# Side-chain changes in a minibinder against a PPOX class enzyme

The target, an actinomycete PPOX class probable F420-dependent enzyme: MTALSPAVRAFLDRPNYAVLCTLNPDGSPQASMMWVGRDGDDLLFSTVAGRRKERNMRRDPRVTVVVSDRADPEVYVEVRGTATISEEGGRELDDALSWKYDGKAAGADAPGAVRVVVRITPTKVLGRVA

The starting 87-residue minibinder: MDKEERERRYRKTLYLFIQALANVKDDDDFSPRTRKMIAEFLKNWVKHEIKELEKIEGEEFDIDEFEKEYFKESKEARAILKSIIKS

This is the structural model for those sequences.
């Protein structure tokens, strides 16, 4: 297990895009773009319950996250970890991420939607941040 | 980072970014405007990684080999790669 260095933490706090890779039932990867947040050494994502990525993580919590610098493709972090999902705080996290990446409050979810927080506890961190 | 390690990293991230690009058009977590911004970012990133792979390998990127190895004959992944390389 690897804690996040100060440089990696700073990199994750900038509005760089993350690609989240989850495992489908057949073991193949499913990748999608996500806005990423951080709480200490944990990565945070917001999504809606019922999406394939959310169902995948509930079944098999192993994930990989690749975060790339928006301006310099040679700067990146790959985080391998395990996901845990909570239904508390999802709207707050969505709003915080919207401010971080888009500079405005998050839009409303569809009626009846349950917005969840995905917390990823890193088990391995790779990459180069300068 | 040695040549083999750099090549492996680029091929892995290329695979993930192409998959994310294929999925973004239907990703209801984002507004249509945000989906468009994400797609532009991913296209540029994939194009960059293909160019870096060509520098490392000293030859043109082999779409057929990559698609068969990573996507198991996906027509969508193939079309994305062709479009990006020609742009």
């Amino acid at each position: 297990m690897t804690a996040l260095s100060p440089a990696v933490r700073a990199f994750l706090d900038r509005p760089n895009y993350a690609v989240l890779c989850t495992l489908n039932p057949d073991g193949s990867p499913q990748a999608s773009m996500m806005w990423v947040g951080r709480d200490g050494d944990d990565l945070l994502f917001s999504t809606v319950a019922g999406r394939r990525k959310e169902r995948n993580m509930r079944r098999d919590p192993r994930v990989t996250v690749v975060v790339s610098d928006r301006a310099d493709p040679e700067v990146y972090v790959e985080v391998r970890g395990t996901a845990t999902i909570s239904e508390e705080g999802g709207r707050e996290l969505d709003d915080a991420l919207s401010w971080k990446y888009d500079g405005k409050a998050a839009g409303a979810d569809a009626p009846g939607a349950v917005r969840v927080v995905v917390r990823i506890t890193p088990t391995k961190v790779l990459g180069r941040v300068a | 980072m040695d040549k083999e390690e750099r090549e492996r990293r680029y091929r892995k991230t290329l695979y993930l970014f192409i998959q994310a690009l294929a999925n973004v058009k239907d990703d209801d977590d984002f507004s249509p405007r945000t989906r468009k911004m994400i797609a532009e970012f991913l296209k540029n990133w994939v194009k960059h990684e293909i160019k870096e792979l060509e520098k490392i390998e000293g030859e043109e990127f082999d779409i057929d080999e990559f698609e068969k190895e990573y996507f198991k004959e996906s027509k969508e992944a193939r079309a994305i790669l062709k479009s990006i390389i020609k742009s």

The site centred on target strands bearing Val19, Ala31 and Met33. Binder helix 1 lay across them, helix 2 covered target Tyr17 and Arg70, and the acidic loop between the helices faced target Arg51 and Lys53. All structures and outcomes here came from computation, not experiment. Each variant was built on and compared with the incumbent, the best design so far.

## Lys12Met and Asp28Glu

Lys12Met with Asp28Glu scored level with the starting design, which remained the incumbent. Helix 1 lost its salt bridge to target Glu78, while the longer loop residue Glu28 formed one with target Arg51. The effects may have cancelled.

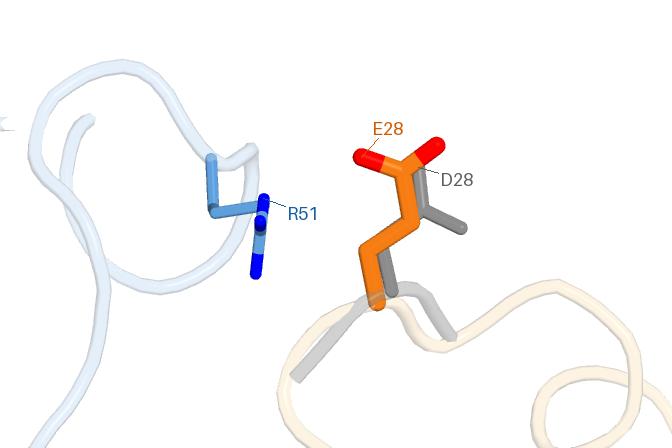
Asp28Glu beside target Arg51, with the old side chain gray, the new one orange and target residues blue. Throughout, dashed lines are the polar contacts of just the one model drawn; the text goes by what most predictions agree on, which may be fewer bonds.

## Asp27Glu and Phe30Met

Asp27Glu and Phe30Met were predicted to weaken binding sharply and were discarded. No reliable pose emerged. In the loop, Asp27 had paired with target Arg51 and Lys53, and Phe30 had rested against target Met33, Met34 and Trp35. Flexible methionine may have replaced that flat ring poorly, though either change could have been responsible.

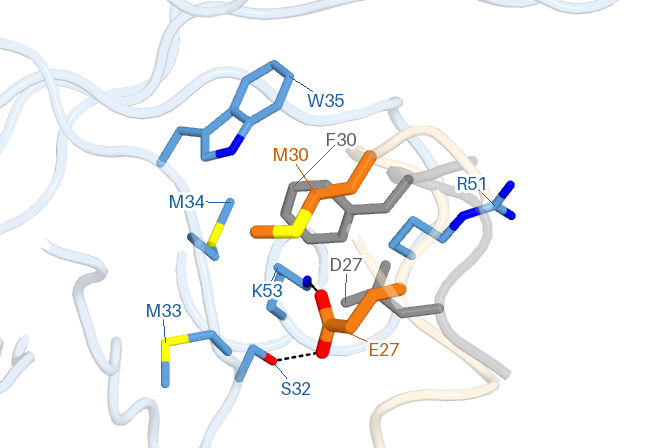
Asp27Glu and Phe30Met with target Met33, Met34, Trp35, Arg51 and Lys53.

## Thr13Arg and Ile38Gly

Thr13Arg with Ile38Gly scored far above the incumbent and replaced it. The new side chains explained little: Arg13 only grazed target Tyr76, and Gly38 gave up most of isoleucine's packing against target Tyr17 and Met33. Removing bulk from helix 2 may have let helix 1 settle, since binder Ala20 and Val24 gained contact with target Ala31 and Met33, respectively.

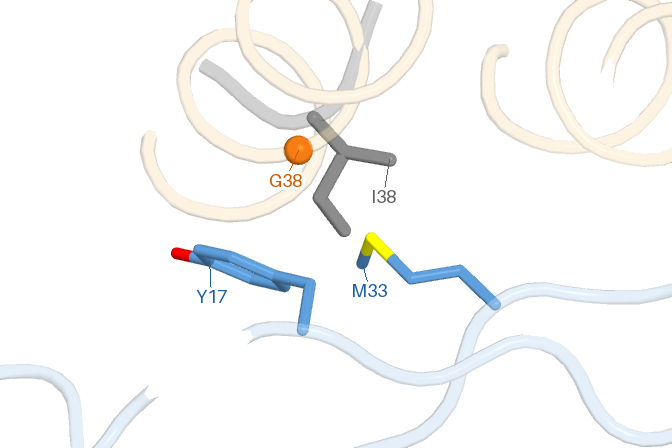
Ile38Gly beside target Tyr17 and Met33.

## Tyr15Thr, Ala20Arg and Phe41Leu

Computed binding fell steeply with Tyr15Thr, Ala20Arg and Phe41Leu, and the variant was dropped. It had no dependable pose. Tyr15 had covered target Pro29, and Phe41 target Tyr17 and Arg70. Ala20 had sat against target Val19, Ala31 and Ser32, where arginine probably lacked room.

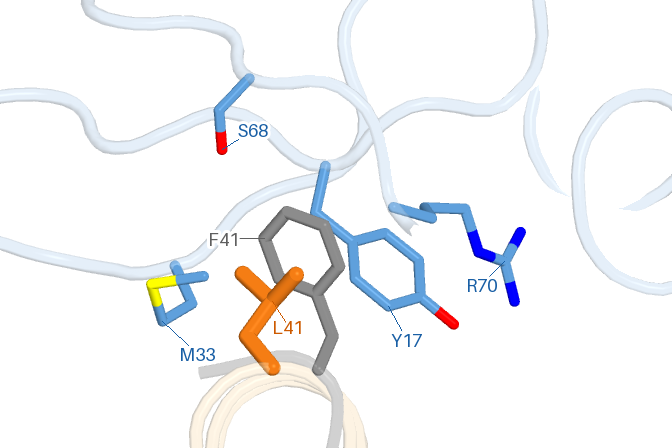
Phe41Leu among target Tyr17, Met33, Ser68 and Arg70.

## Arg13Ile, Leu16Gln and Thr34Ile

Arg13Ile, Leu16Gln and Thr34Ile made the modelled interaction much weaker, so the incumbent stayed. Leu16 had packed against target Cys21, Pro29 and Ala31, a largely nonpolar patch, but neither polar Gln16 nor Ile13 held a stable contact. On helix 2, Ile34 lost threonine's packing with target Trp35 and its hydrogen bond to target Asp102.

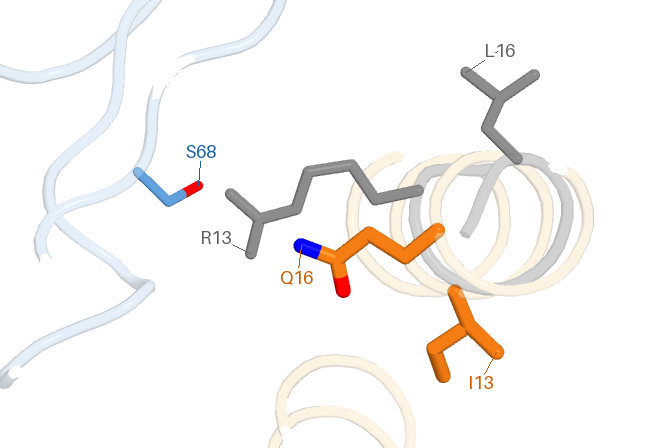
Leu16Gln and Arg13Ile with target Ser68, the old binder laid onto the new pose.

## Phe17His, Asp29Glu and Met37Glu

Phe17His, Asp29Glu and Met37Glu were predicted to boost binding and were carried forward. On helix 2, Glu37 turned a marginal contact into a hydrogen bond to target Tyr17 and a salt bridge to target Arg70. Loop residue Glu29 paired with target Arg51 and Arg115 instead of Arg51 and Lys53. These gains plausibly outweighed His17's looser fit against target Val19 and Val66.

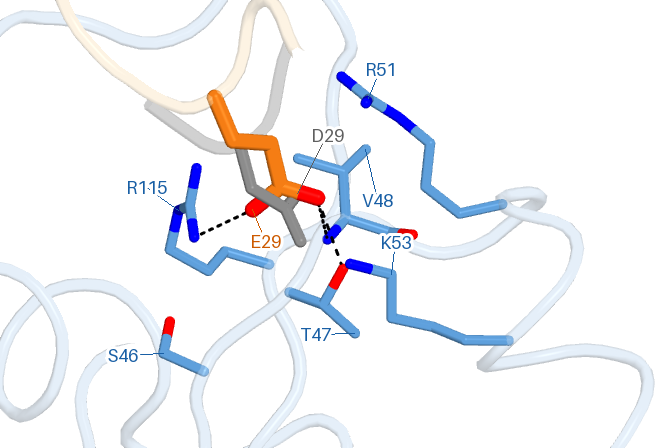
Asp29Glu near target Thr47, Arg51, Lys53 and Arg115.

## His17Ala and Glu29Tyr

The variant with His17Ala and Glu29Tyr scored below the incumbent and was set aside. Ala17 lost histidine's faint contacts. Tyr29 reached target Trp35 and Asp94 but surrendered the salt bridges to target Arg51 and Arg115, suggesting that this basic patch preferred an acid.

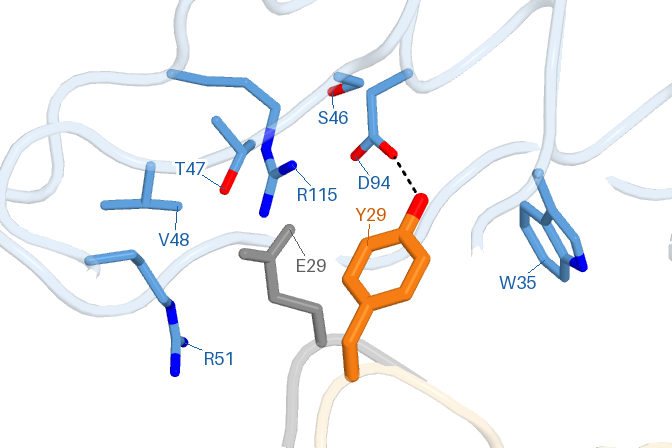
Glu29Tyr with target Trp35, Arg51, Asp94 and Arg115.

## Asp28Arg and Leu42Tyr

With Asp28Arg and Leu42Tyr, computed binding went down, and neither was kept. Arg28 replaced a salt bridge to target Arg51 with a potentially repelling charge. Tyr42 retained leucine's contact with target Met33 and added target Val19 and the Ala18 backbone, but its bulk may have disturbed packing along helix 1.

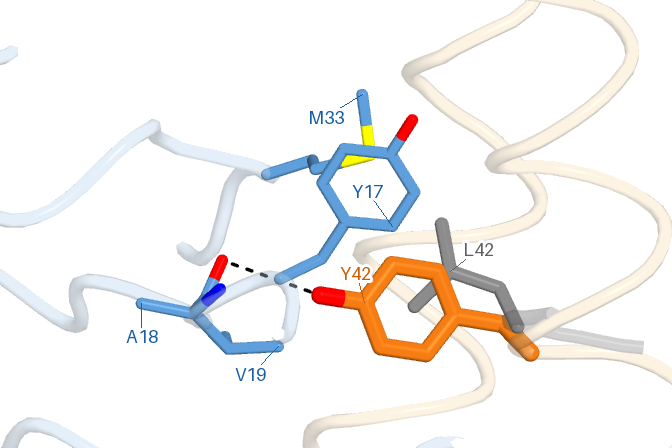
Leu42Tyr among target Tyr17, Ala18, Val19 and Met33.

## Val24Ile and Leu42Val

Val24Ile plus Leu42Val was predicted to diminish binding and was rejected. Both positions had touched target Met33. Ile24 still did, but Val42 was apparently too short. Binder Tyr10 and Lys12 also lost their polar links to target Glu74 and Glu78.

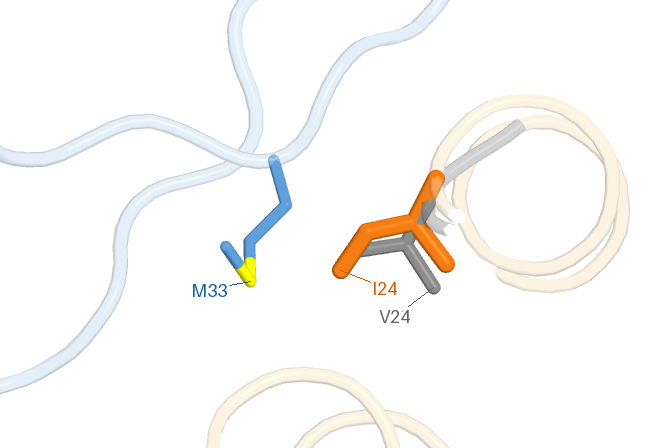
Val24Ile against target Met33.

## Arg9His, Gln19Ile and Glu29Asp

Arg9His, Gln19Ile and Glu29Asp left computed binding essentially unchanged, and the incumbent stood. Position 9 moved from target Leu126 to Tyr76. Ile19 traded glutamine's hydrogen bonds to the backbone of target Pro29 and Ala31 for nonpolar contact. Asp29 kept both arginine salt bridges and added target Lys53, so either acid seemed to suit.

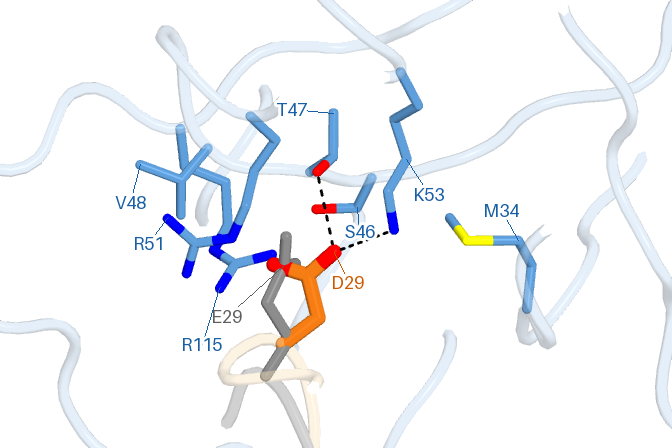
Glu29Asp near target Thr47, Arg51, Lys53 and Arg115.

## Gln19Ile and Trp45Asn

The modelled interaction got stronger with Gln19Ile and Trp45Asn, making this the incumbent. Ile19 lay against nonpolar target Pro29 and Ala31. On helix 2, compact Asn45 hydrogen-bonded to target Ser68, replacing tryptophan's contacts with target Ser68, Asp69 and Pro73. Ile19 had just appeared in a neutral variant, which hinted at a role for Asn45 without isolating it.

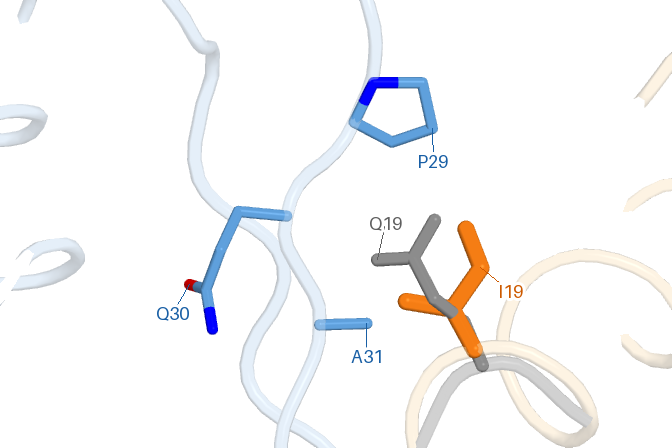
Gln19Ile beside target Pro29, Gln30 and Ala31.

## Ile19Met and Phe30Trp

Ile19Met and Phe30Trp scored about the same as the incumbent and were not adopted. Met19 covered the same target residues as isoleucine. Trp30 preserved the packing against target Met33, Met34 and Trp35 and added a hydrogen bond to the Met33 backbone, so a larger ring appeared to fit.

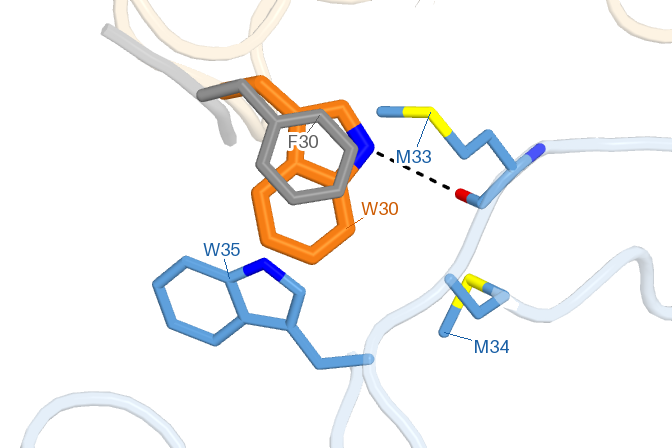
Phe30Trp against target Met33, Met34 and Trp35.

## Leu16Glu and Phe41Leu

Leu16Glu with Phe41Leu was predicted to weaken binding, leaving the incumbent in place. Glu16 still touched target Cys21, but a charge on that nonpolar surface was probably costly. The smaller Leu41 kept target Tyr17 and Arg70 but lost target Ser68, as did binder Asn45.

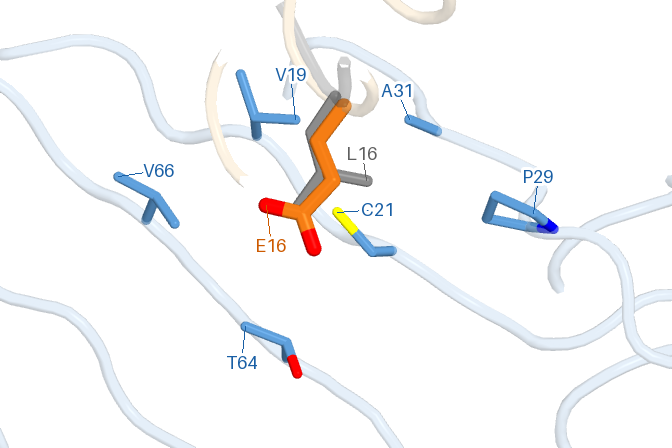
Leu16Glu among target Val19, Cys21, Pro29, Ala31 and Val66.

## Arg13Met and Ala20Gln

Arg13Met and Ala20Gln scored far below the incumbent and were abandoned. The complex could not be modelled with confidence. Arg13 had by then hydrogen-bonded to the backbone of target Pro73, which methionine's side chain could not do. Gln20, like arginine earlier, probably crowded target Val19 and Ser32.

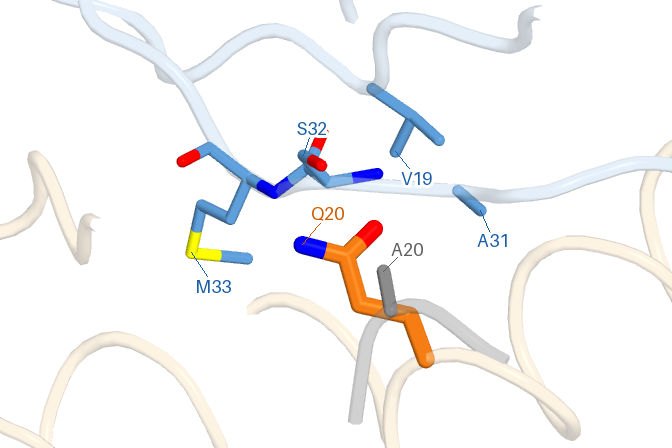
Ala20Gln facing target Val19, Ala31, Ser32 and Met33.

## Ala20Gly, Val24Leu and Phe30Glu

Ala20Gly, Val24Leu and Phe30Glu were predicted to diminish binding greatly and were not retained. Gly20 lost its packing against target Val19 and Ser32, Leu24 lost target Met33, and Glu30 only brushed the surface the ring had covered. The binder shifted, and its loop lost salt bridges to target Arg51 and Arg115, perhaps for want of that nonpolar support.

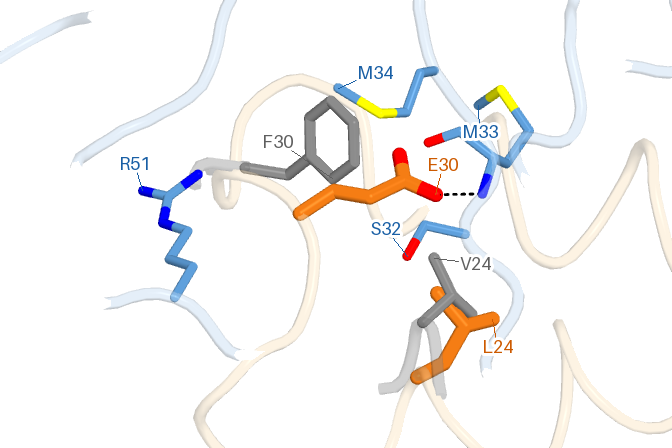
Phe30Glu and Val24Leu with target Ser32, Met33, Met34 and Arg51, the old binder laid onto the new pose.

## Ala20Thr and Asp28Gln

Under Ala20Thr and Asp28Gln the modelled interaction held steady, and the incumbent was kept. Thr20 retained target Val19 and Ser32 and reached target Met33, showing room for a modest enlargement. Gln28 lost the salt bridge to target Arg51, which was either dispensable or offset.

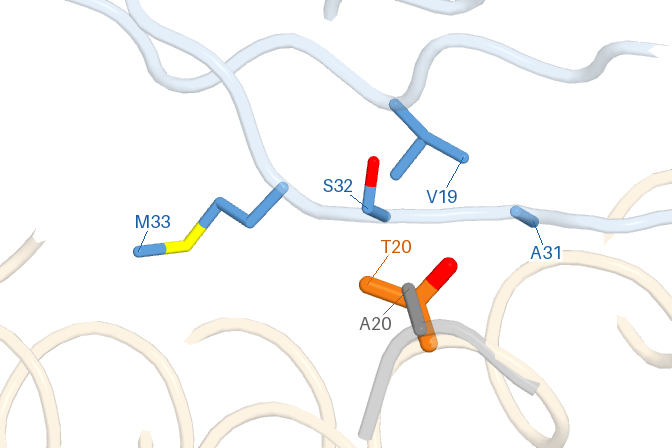
Ala20Thr facing target Val19, Ala31, Ser32 and Met33.

## The resulting design and what the target wanted

The best design combined Thr13Arg, Phe17His, Gln19Ile, Asp29Glu, Met37Glu, Ile38Gly and Trp45Asn. It scored far above the start, with a confidently predicted interface.

Its sequence: MDKEERERRYRKRLYLHIIALANVKDDDEFSPRTRKEGAEFLKNNVKHEIKELEKIEGEEFDIDEFEKEYFKESKEARAILKSIIKS

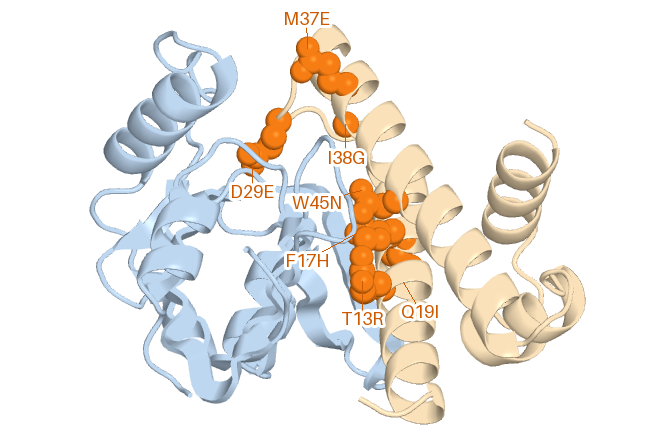
The final complex, with the target pale blue, the binder pale orange and side chains that differ from the start as orange spheres.

Because changes always came in groups, preferences at single positions remained inferences. At the centre, the predictions favored nonpolar binder residues: Leu16 against target Cys21, isoleucine or methionine at 19 over target Pro29 and Ala31, and Val24 and Leu42 against target Met33. Binder position 20 suited a small side chain, alanine or threonine. Position 30 suited an aromatic ring against target Met33 to Trp35, as did position 41 against target Tyr17. Gly38 accompanied the largest gain.

Around that core, the predictions favored polar partners: an acid at binder position 29 for target Arg51 and Arg115, Glu37 for target Arg70 and Tyr17, Arg13 for the backbone of target Pro73, and Asn45 for target Ser68.

They disfavored variants with long side chains or glycine at binder position 20, polar residues at 16, nonaromatic residues at 30 or 41, nonpolar replacements for Arg13, or a positive charge at 28.